A binder to this site on ComN, a competence protein from Bacillaceae, faces a mixed chemical problem. The largely helical surface offers aromatic and aliphatic side chains to cover, but among them lie histidines, serines and charges of both signs, which are costly to take out of water unless they find suitable partners.

The target sequence is: MEKHPAELYRHHVRPFMKSKLEEFMILGYDHVSEQELWTYLLKKKWKSKEKLMIYKMVSDIMSVRAGEFMNFAAVESYKAPNWFGSEEGTKMLEELL

The starting design, a minibinder of 63 residues, is: SFAMILADAMKKVVKDPGLTKRQKRRALKGFIDYAEEQASLLTEEEMEEIRKLYDELLAEVNQ

Folding the sequences together gives this model.
């Protein structure tokens, strides 16, 4: 398993993650999970940062724009290998195991 | 100390030019929520100092 440096601070920034998810819900995006938002930050905001500071992570979280996040999530769903030829059952099986 | 780390982060977020005033206000609230969740790591005096800093920074953001 790859360990992203940001994982060390995940519990410290959880209140800010919750705040952003509440913002998304108010805007009508009520199916966004914390994990989806976390994945977005790791891939788009923190993908190659050599050193992370808590205040910068907070700033990055608070600055996430819903439209940009949703566009990222839509693109990622088209990249999933099981989108057209595989079954959504692979995802359900992973949740059971 | 934990209180000093919190105070430093709060001051730096308020100064971030990439954030709107609304985003700064939400971040400051988040630091207060975090401090309250971690209240066992703070003395009563330290918590009072953090709340006072919150009020000062919020007033600065709202100017």
């Amino acid at each position: 398993m790859e360990k992203h440096p940001a994982e060390l601070y995940r519990h410290h920034v959880r209140p800010f993650m919750k705040s952003k998810l509440e913002e998304f819900m108010i805007l009508g995006y009520d199916h966004v999970s914390e994990q989806e938002l976390w994945t977005y930050l790791l891939k788009k905001k923190w993908k190659s940062k050599e050193k992370l500071m808590i205040y910068k992570m907070v700033s990055d979280i608070m600055s996430v724009r819903a439209g940009e996040f949703m566009n990222f999530a839509a693109v990622e769903s088209y990249k999933a290998p099981n989108w057209f030829g595989s079954e959504e059952g692979t995802k359900m099986l992973e949740e059971l195991l | 100390s934990f209180a000093m780390i919190l105070a430093d982060a709060m001051k730096k977020v308020v100064k971030d030019p990439g954030l709107t005033k609304r985003q700064k206000r939400r971040a400051l609230k988040g630091f207060i929520d975090y401090a309250e969740e971690q209240a066992s790591l703070l003395t009563e005096e330290e918590m009072e100092e953090i709340r006072k800093l919150y009020d000062e920074l919020l007033a600065e953001v709202n100017q």

All structures and outcomes here are computed rather than measured, so real binding may differ.

At the outset, the binder's first helix lays Ala9, Lys12 and Val13 against target Tyr55. In the following loop, Asp16 hydrogen bonds to target Ser59, and Leu19 rests on target Ser59, Met62 and Ser63. The binder's second helix contributes Gln23, Arg26, Phe31 and Tyr34. Each trial is built on and compared with the working design, the best sequence so far.

Trial 1 tests Val13Ala, and the prediction for binding is strongly unfavorable. Valine reaches from the first helix to target Tyr55 and Val58, whereas the alanine variant cannot be placed reliably on the target. Removing two methyl groups probably leaves this hydrophobic patch poorly filled. Val13 stays.

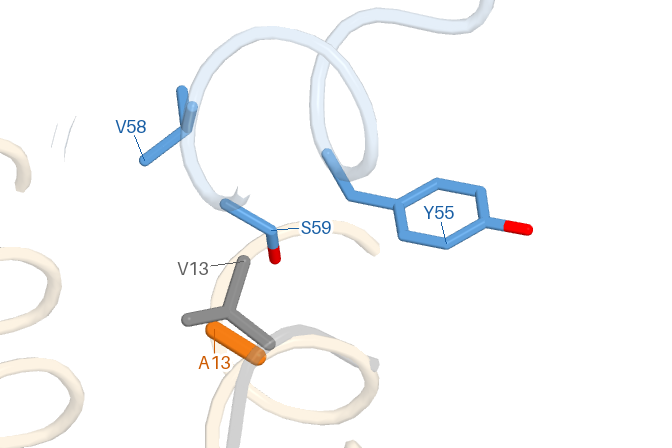
Val13Ala, laid onto the earlier design's pose near target Tyr55, Val58 and Ser59, with the old side chain gray, the new one orange and target residues blue. Throughout, dashed lines are the polar contacts of just the one model drawn; the text counts only contacts that most of the models share.

In trial 2, variant Lys12Tyr is modelled as a compromised binder. Lysine, in the first helix, lies against target Tyr55, and with tyrosine the binding arrangement becomes uncertain. A flexible chain of methylenes may fit that ring better than a second rigid ring does. Lys12 stays.

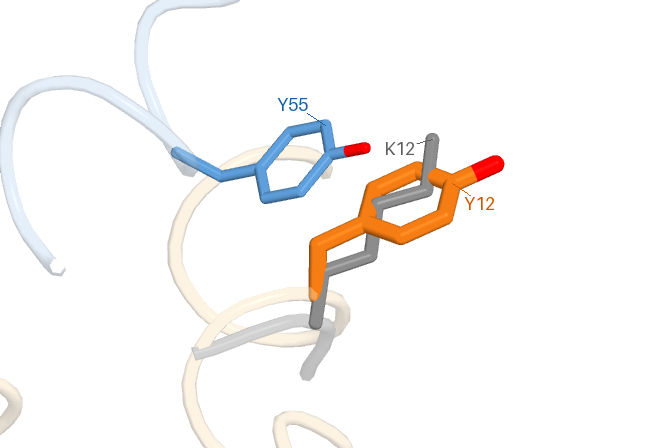
Lys12Tyr beside target Tyr55.

Gln23Asp, in trial 3, is predicted to benefit binding. Glutamine in the second helix touches target Met62 and hydrogen bonds to its backbone. Aspartate keeps the contact but trades the hydrogen bond for a salt bridge with target Arg65. That attraction apparently outweighs the cost of approaching the negative charge of target Glu23. Asp23 enters the working design.

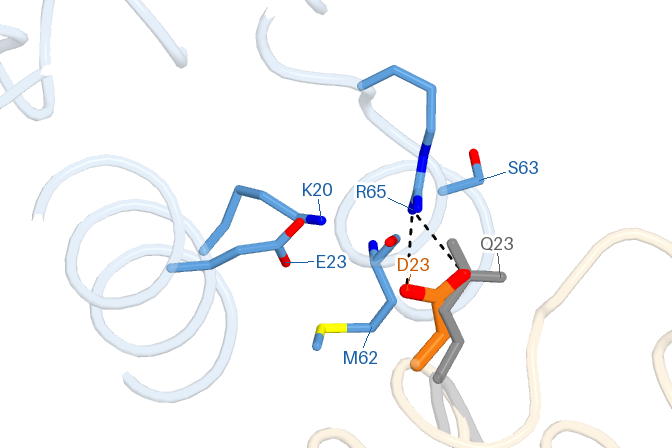
Gln23Asp among target Lys20, Glu23, Met62, Ser63 and Arg65.

Trial 4 evaluates Tyr34His, and the computed call is strongly unfavorable. This tyrosine in the second helix hydrogen bonds to target His12 and leans on both His12 and Pro15. The histidine variant has no dependable placement. Although histidine can also hydrogen bond, its shorter, more polar side chain may supply neither the reach nor the surface of tyrosine. Tyr34 stays.

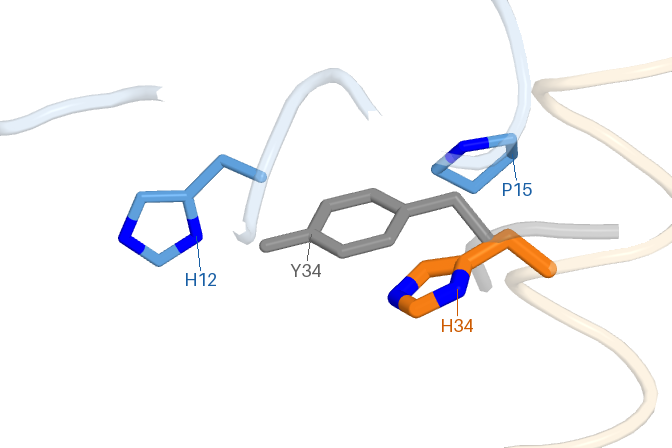
Tyr34His, laid onto the earlier design's pose near target His12 and Pro15.

In trial 5, variant Phe2Thr behaves in the prediction as an improved binder. Neither residue, at the start of the first helix, holds a consistent contact with the target, so the contacts do not explain the gain. The smaller, more polar threonine is carried forward.

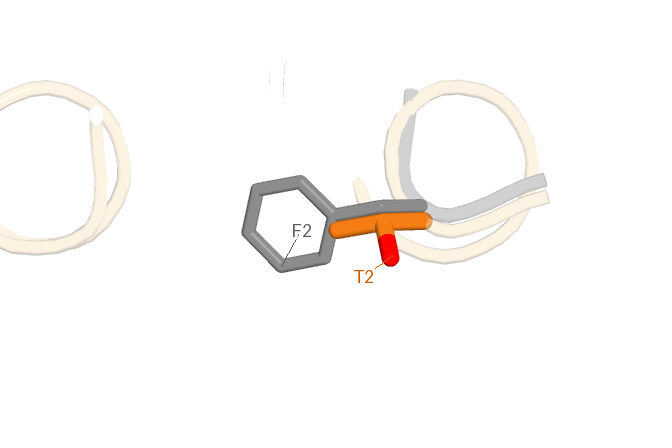
Phe2Thr, with no target residue close enough to draw.

For predicted binding, Lys29Arg in trial 6 is neutral. This position in the second helix has no regular target partner with either residue, and the replacement preserves the positive charge. The working design keeps lysine.

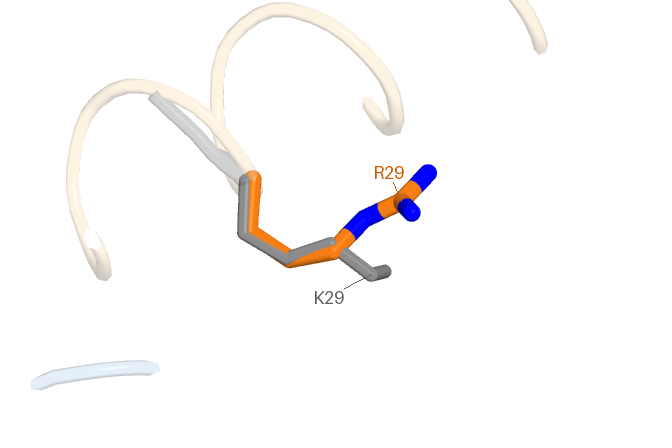
Lys29Arg, with no target residue near enough to show.

Trial 7 examines Arg51Glu, and the predicted effect is neutral. The charge reversal falls in the third helix, where neither side chain engages the target. Elsewhere, binder Arg26 stops resting against target Glu23, at no evident net cost. Arg51 is retained.

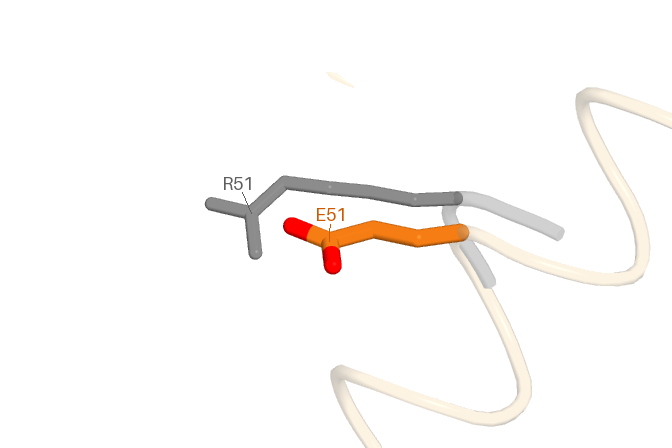
Arg51Glu, with no target residue within drawing distance.

In trial 8, the variant combining Ile32Lys, Asp33Lys and Tyr34Phe is modelled as a severely compromised binder. All lie in the second helix. Position 32 has no lasting target contact before or after, and position 33 loses a glancing touch on target Pro15. Phenylalanine still meets target His12 but lacks the hydroxyl to hydrogen bond with it. This trial alone cannot divide the blame, and the set is discarded.

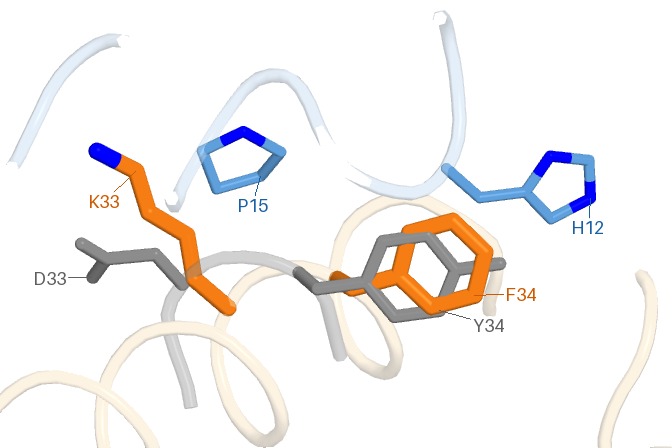
Tyr34Phe and Asp33Lys near target His12 and Pro15.

Tyr34Phe alone, in trial 9, is expected to be detrimental to binding. The ring contacts target His12 and Pro15, but the hydrogen bond to His12 disappears, as does the packing of binder Arg26 against target Glu23. The hydroxyl therefore seems useful in this setting, and tyrosine stays. The loss is smaller than in trial 8, suggesting that one or both lysines add to the damage there.

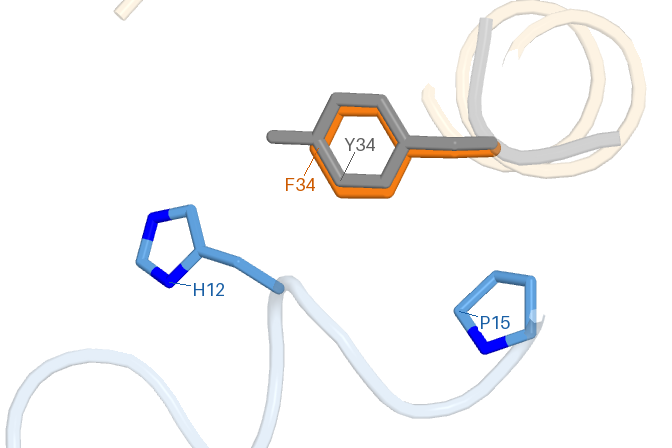
Tyr34Phe beside target His12 and Pro15.

Trial 10 tests Asp23Tyr, and the computed verdict is strongly unfavorable. Aspartate touches target Met62 and pairs with target Arg65, while the tyrosine variant finds no convincing position on the target. A neutral ring cannot form the salt bridge and may also be too bulky here. Asp23 stays.

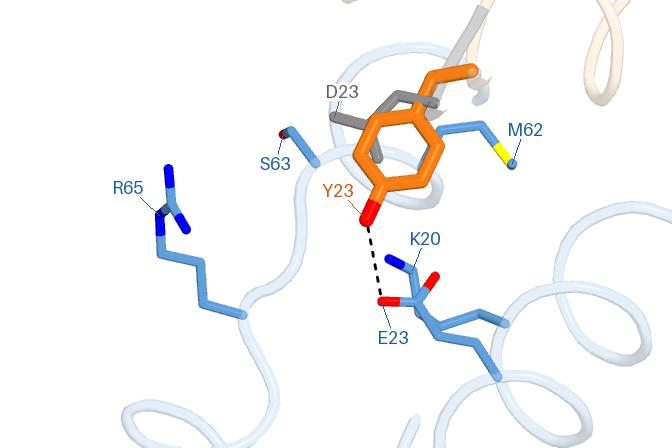
Asp23Tyr among target Lys20, Glu23, Met62, Ser63 and Arg65.

In trial 11, variant Glu37His is predicted to be a much poorer binder. Glutamate, in the second helix, only grazes target Pro15, and histidine makes no persistent contact. However, binder Tyr34, about a turn away, loses its hydrogen bond to target His12. Part of the harm may thus come indirectly, through a disturbed neighbor. Glu37 is retained.

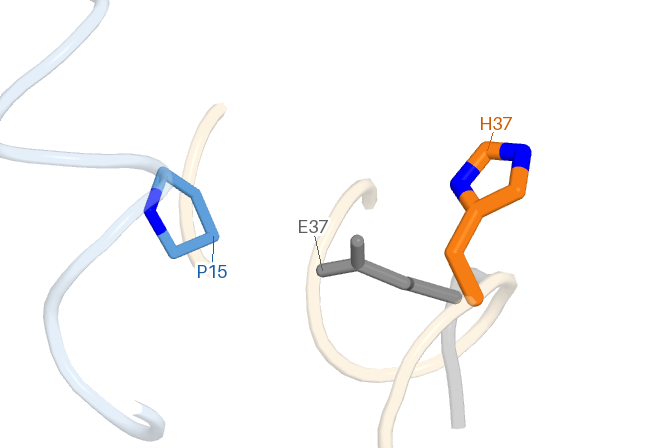
Glu37His near target Pro15.

Asp23Gln, in trial 12, is detrimental to modelled binding. Glutamine still touches target Met62 and recovers the hydrogen bond to its backbone, but gives up the salt bridge with target Arg65. This reversal agrees with trial 3 and supports the inference that the charge pair is worth more. Aspartate remains.

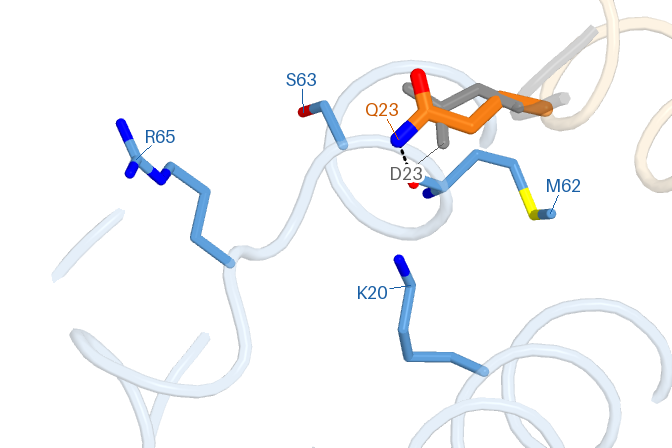
Asp23Gln among target Lys20, Met62, Ser63 and Arg65.

Trial 13 evaluates Met10Leu, Gly30Ala and Ile32Lys together, and the prediction is favorable. In the first helix, leucine reaches target Phe16, where methionine has no stable contact. In the second, glycine merely brushes target Pro15 and Phe16, whereas alanine, which also generally favors helices, settles against the Phe16 ring. Position 32 stays out of the interface.

The surrounding contacts shift as well. Binder Leu6 and Ala27 now meet target Phe16, and binder Thr2 meets target His12. Binder Arg26 loses its contact with target Met62 and its hydrogen bond to the backbone of target Ser19, while binder Phe31 leaves target Val58. Better enclosure of target Phe16 plausibly drives the gain, but no single replacement can be credited. All three enter the working design.

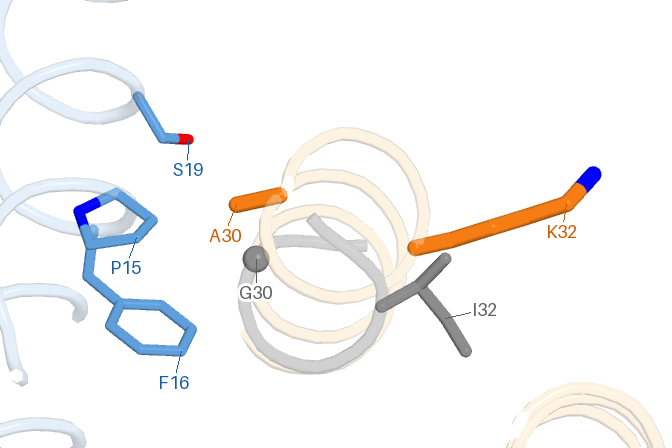
Gly30Ala and Ile32Lys, shown with target Pro15, Phe16 and Ser19.

In trial 14, the variant bearing Met4Lys, Ile5Glu and Leu53Ile is computed to bind about as well as the working design. Positions 4 and 53, in the first and third helices, remain without regular target partners. At position 5, glutamate keeps isoleucine's contact with target His12 and adds a hydrogen bond to it. Binder Ala9 also reaches target Ile54, and binder Asp23 is no longer close to target Glu23. These apparent gains bring no net advantage, perhaps because partly burying a carboxylate has its own price. None is kept.

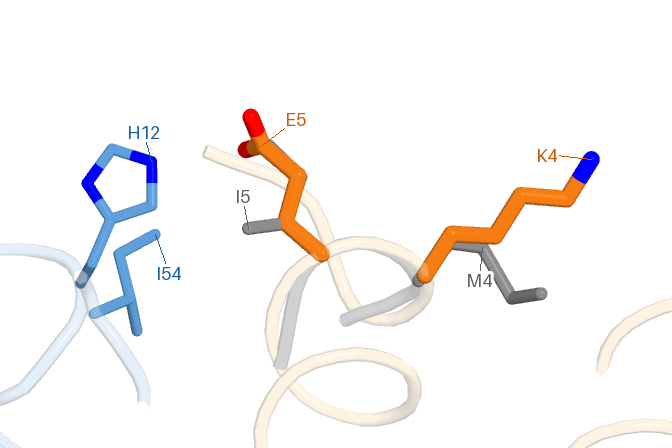
Ile5Glu and Met4Lys, shown with target His12 and Ile54.

The combination of Ile5Leu, Asp23Val and Ala30Leu, in trial 15, is predicted to be highly detrimental. Leu5 preserves the contact with target His12, and Leu30 extends beyond target Phe16 to Ser19 and Met62. Val23 touches target Met62 but cannot pair with Arg65. Binder Ala9 gains target Ile54, binder Arg26 shifts its packing from target Glu23 to Met62, and binder Leu19 loses target Met62 and Ser63. The missing salt bridge and crowding by Leu30 are both possible causes. The set is dropped.

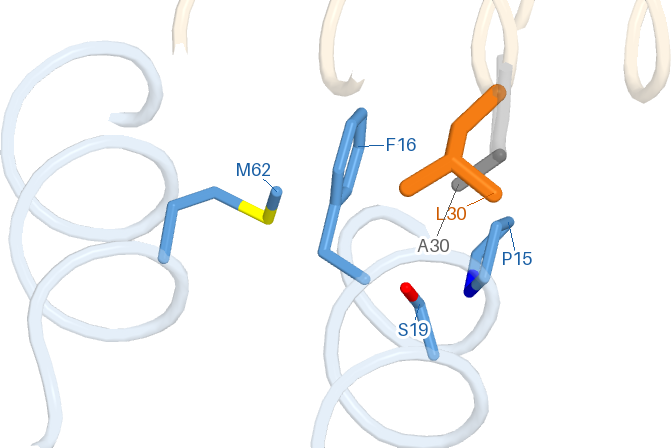
Ala30Leu among target Pro15, Phe16, Ser19 and Met62.

Trial 16 examines Asp23Ile, and the expected effect on binding is unfavorable. Isoleucine retains the contact with target Met62 but forfeits the bridge to Arg65. Binder Leu19 again loses target Met62 and Ser63, and binder Arg26 no longer lies against target Glu23. A new salt bridge between binder Glu37 and target Lys18 does not make up the difference. Aspartate, which stays, again seems valuable for its charge.

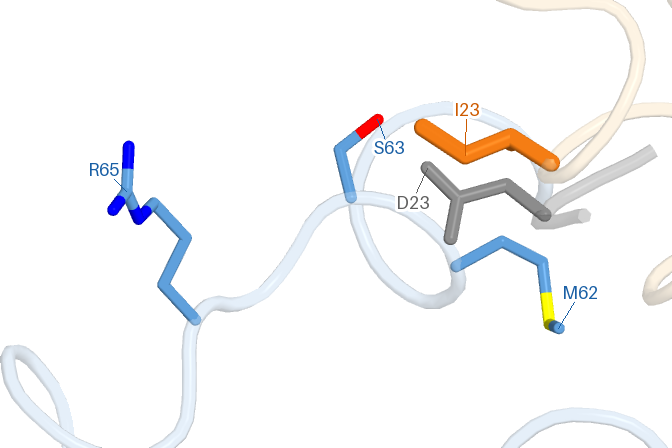
Asp23Ile near target Met62, Ser63 and Arg65.

In trial 17, variant Tyr34Trp is modelled as a binder equivalent to the working design. By this stage tyrosine rests on target Pro15 without its earlier hydrogen bond to His12, and tryptophan makes the same contact, which may explain the tolerance. Binder Thr2 and Phe31 lose their contacts with target His12 and Phe16 respectively, while binder Asp23 is no longer near the like charge of target Glu23. Tyrosine is retained.

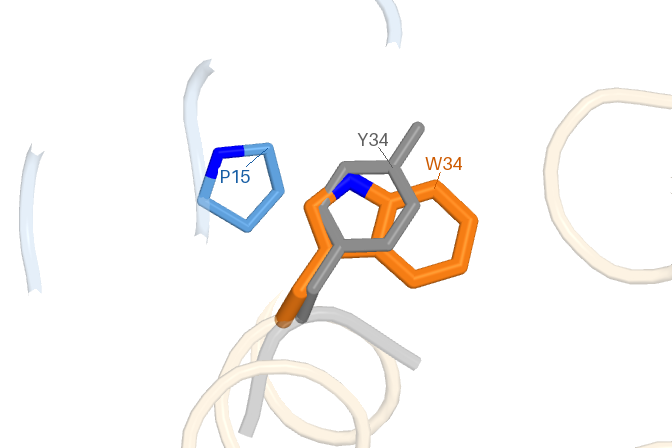
Tyr34Trp beside target Pro15.

The best design overall is that of trial 13, which carries Phe2Thr, Met10Leu, Gln23Asp, Gly30Ala and Ile32Lys. It is predicted to be a far better binder than the starting design, and its interface is modelled with confidence.

Its sequence is: STAMILADALKKVVKDPGLTKRDKRRALKAFKDYAEEQASLLTEEEMEEIRKLYDELLAEVNQ

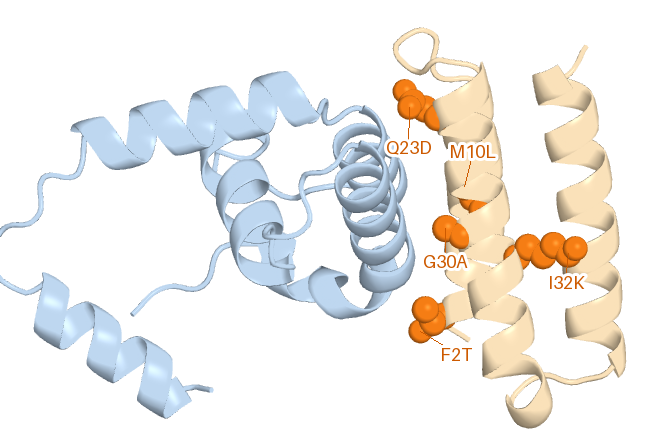
The whole final complex, with the target pale blue, the binder pale orange and the side chains that differ from the start as orange spheres.

Against this target, the predictions favor fitted hydrophobic surfaces joined to well placed charges. Binder Leu6, Leu10, Ala27, Ala30 and Phe31 surround target Phe16 with nonpolar groups, although their separate contributions are untested. Binder Ala9, Lys12 and Val13 cover target Tyr55, with flexible lysine preferred to tyrosine at position 12 and branched valine strongly preferred to alanine at 13. In the loop, Asp16 and Leu19 supply a hydrogen bond and nonpolar contact around target Ser59. The best supported preference is for aspartate at binder position 23, facing target Arg65, while nearby binder Arg26 pairs with target Glu23. Binder position 34 favors a large aromatic residue with a polar group, tyrosine or tryptophan, beside target Pro15.

The predictions argue against neutral replacements at binder position 23, histidine or phenylalanine at 34, and histidine at 37. They also suggest that extra contacts are a poor trade when they come at the expense of the salt bridge to target Arg65.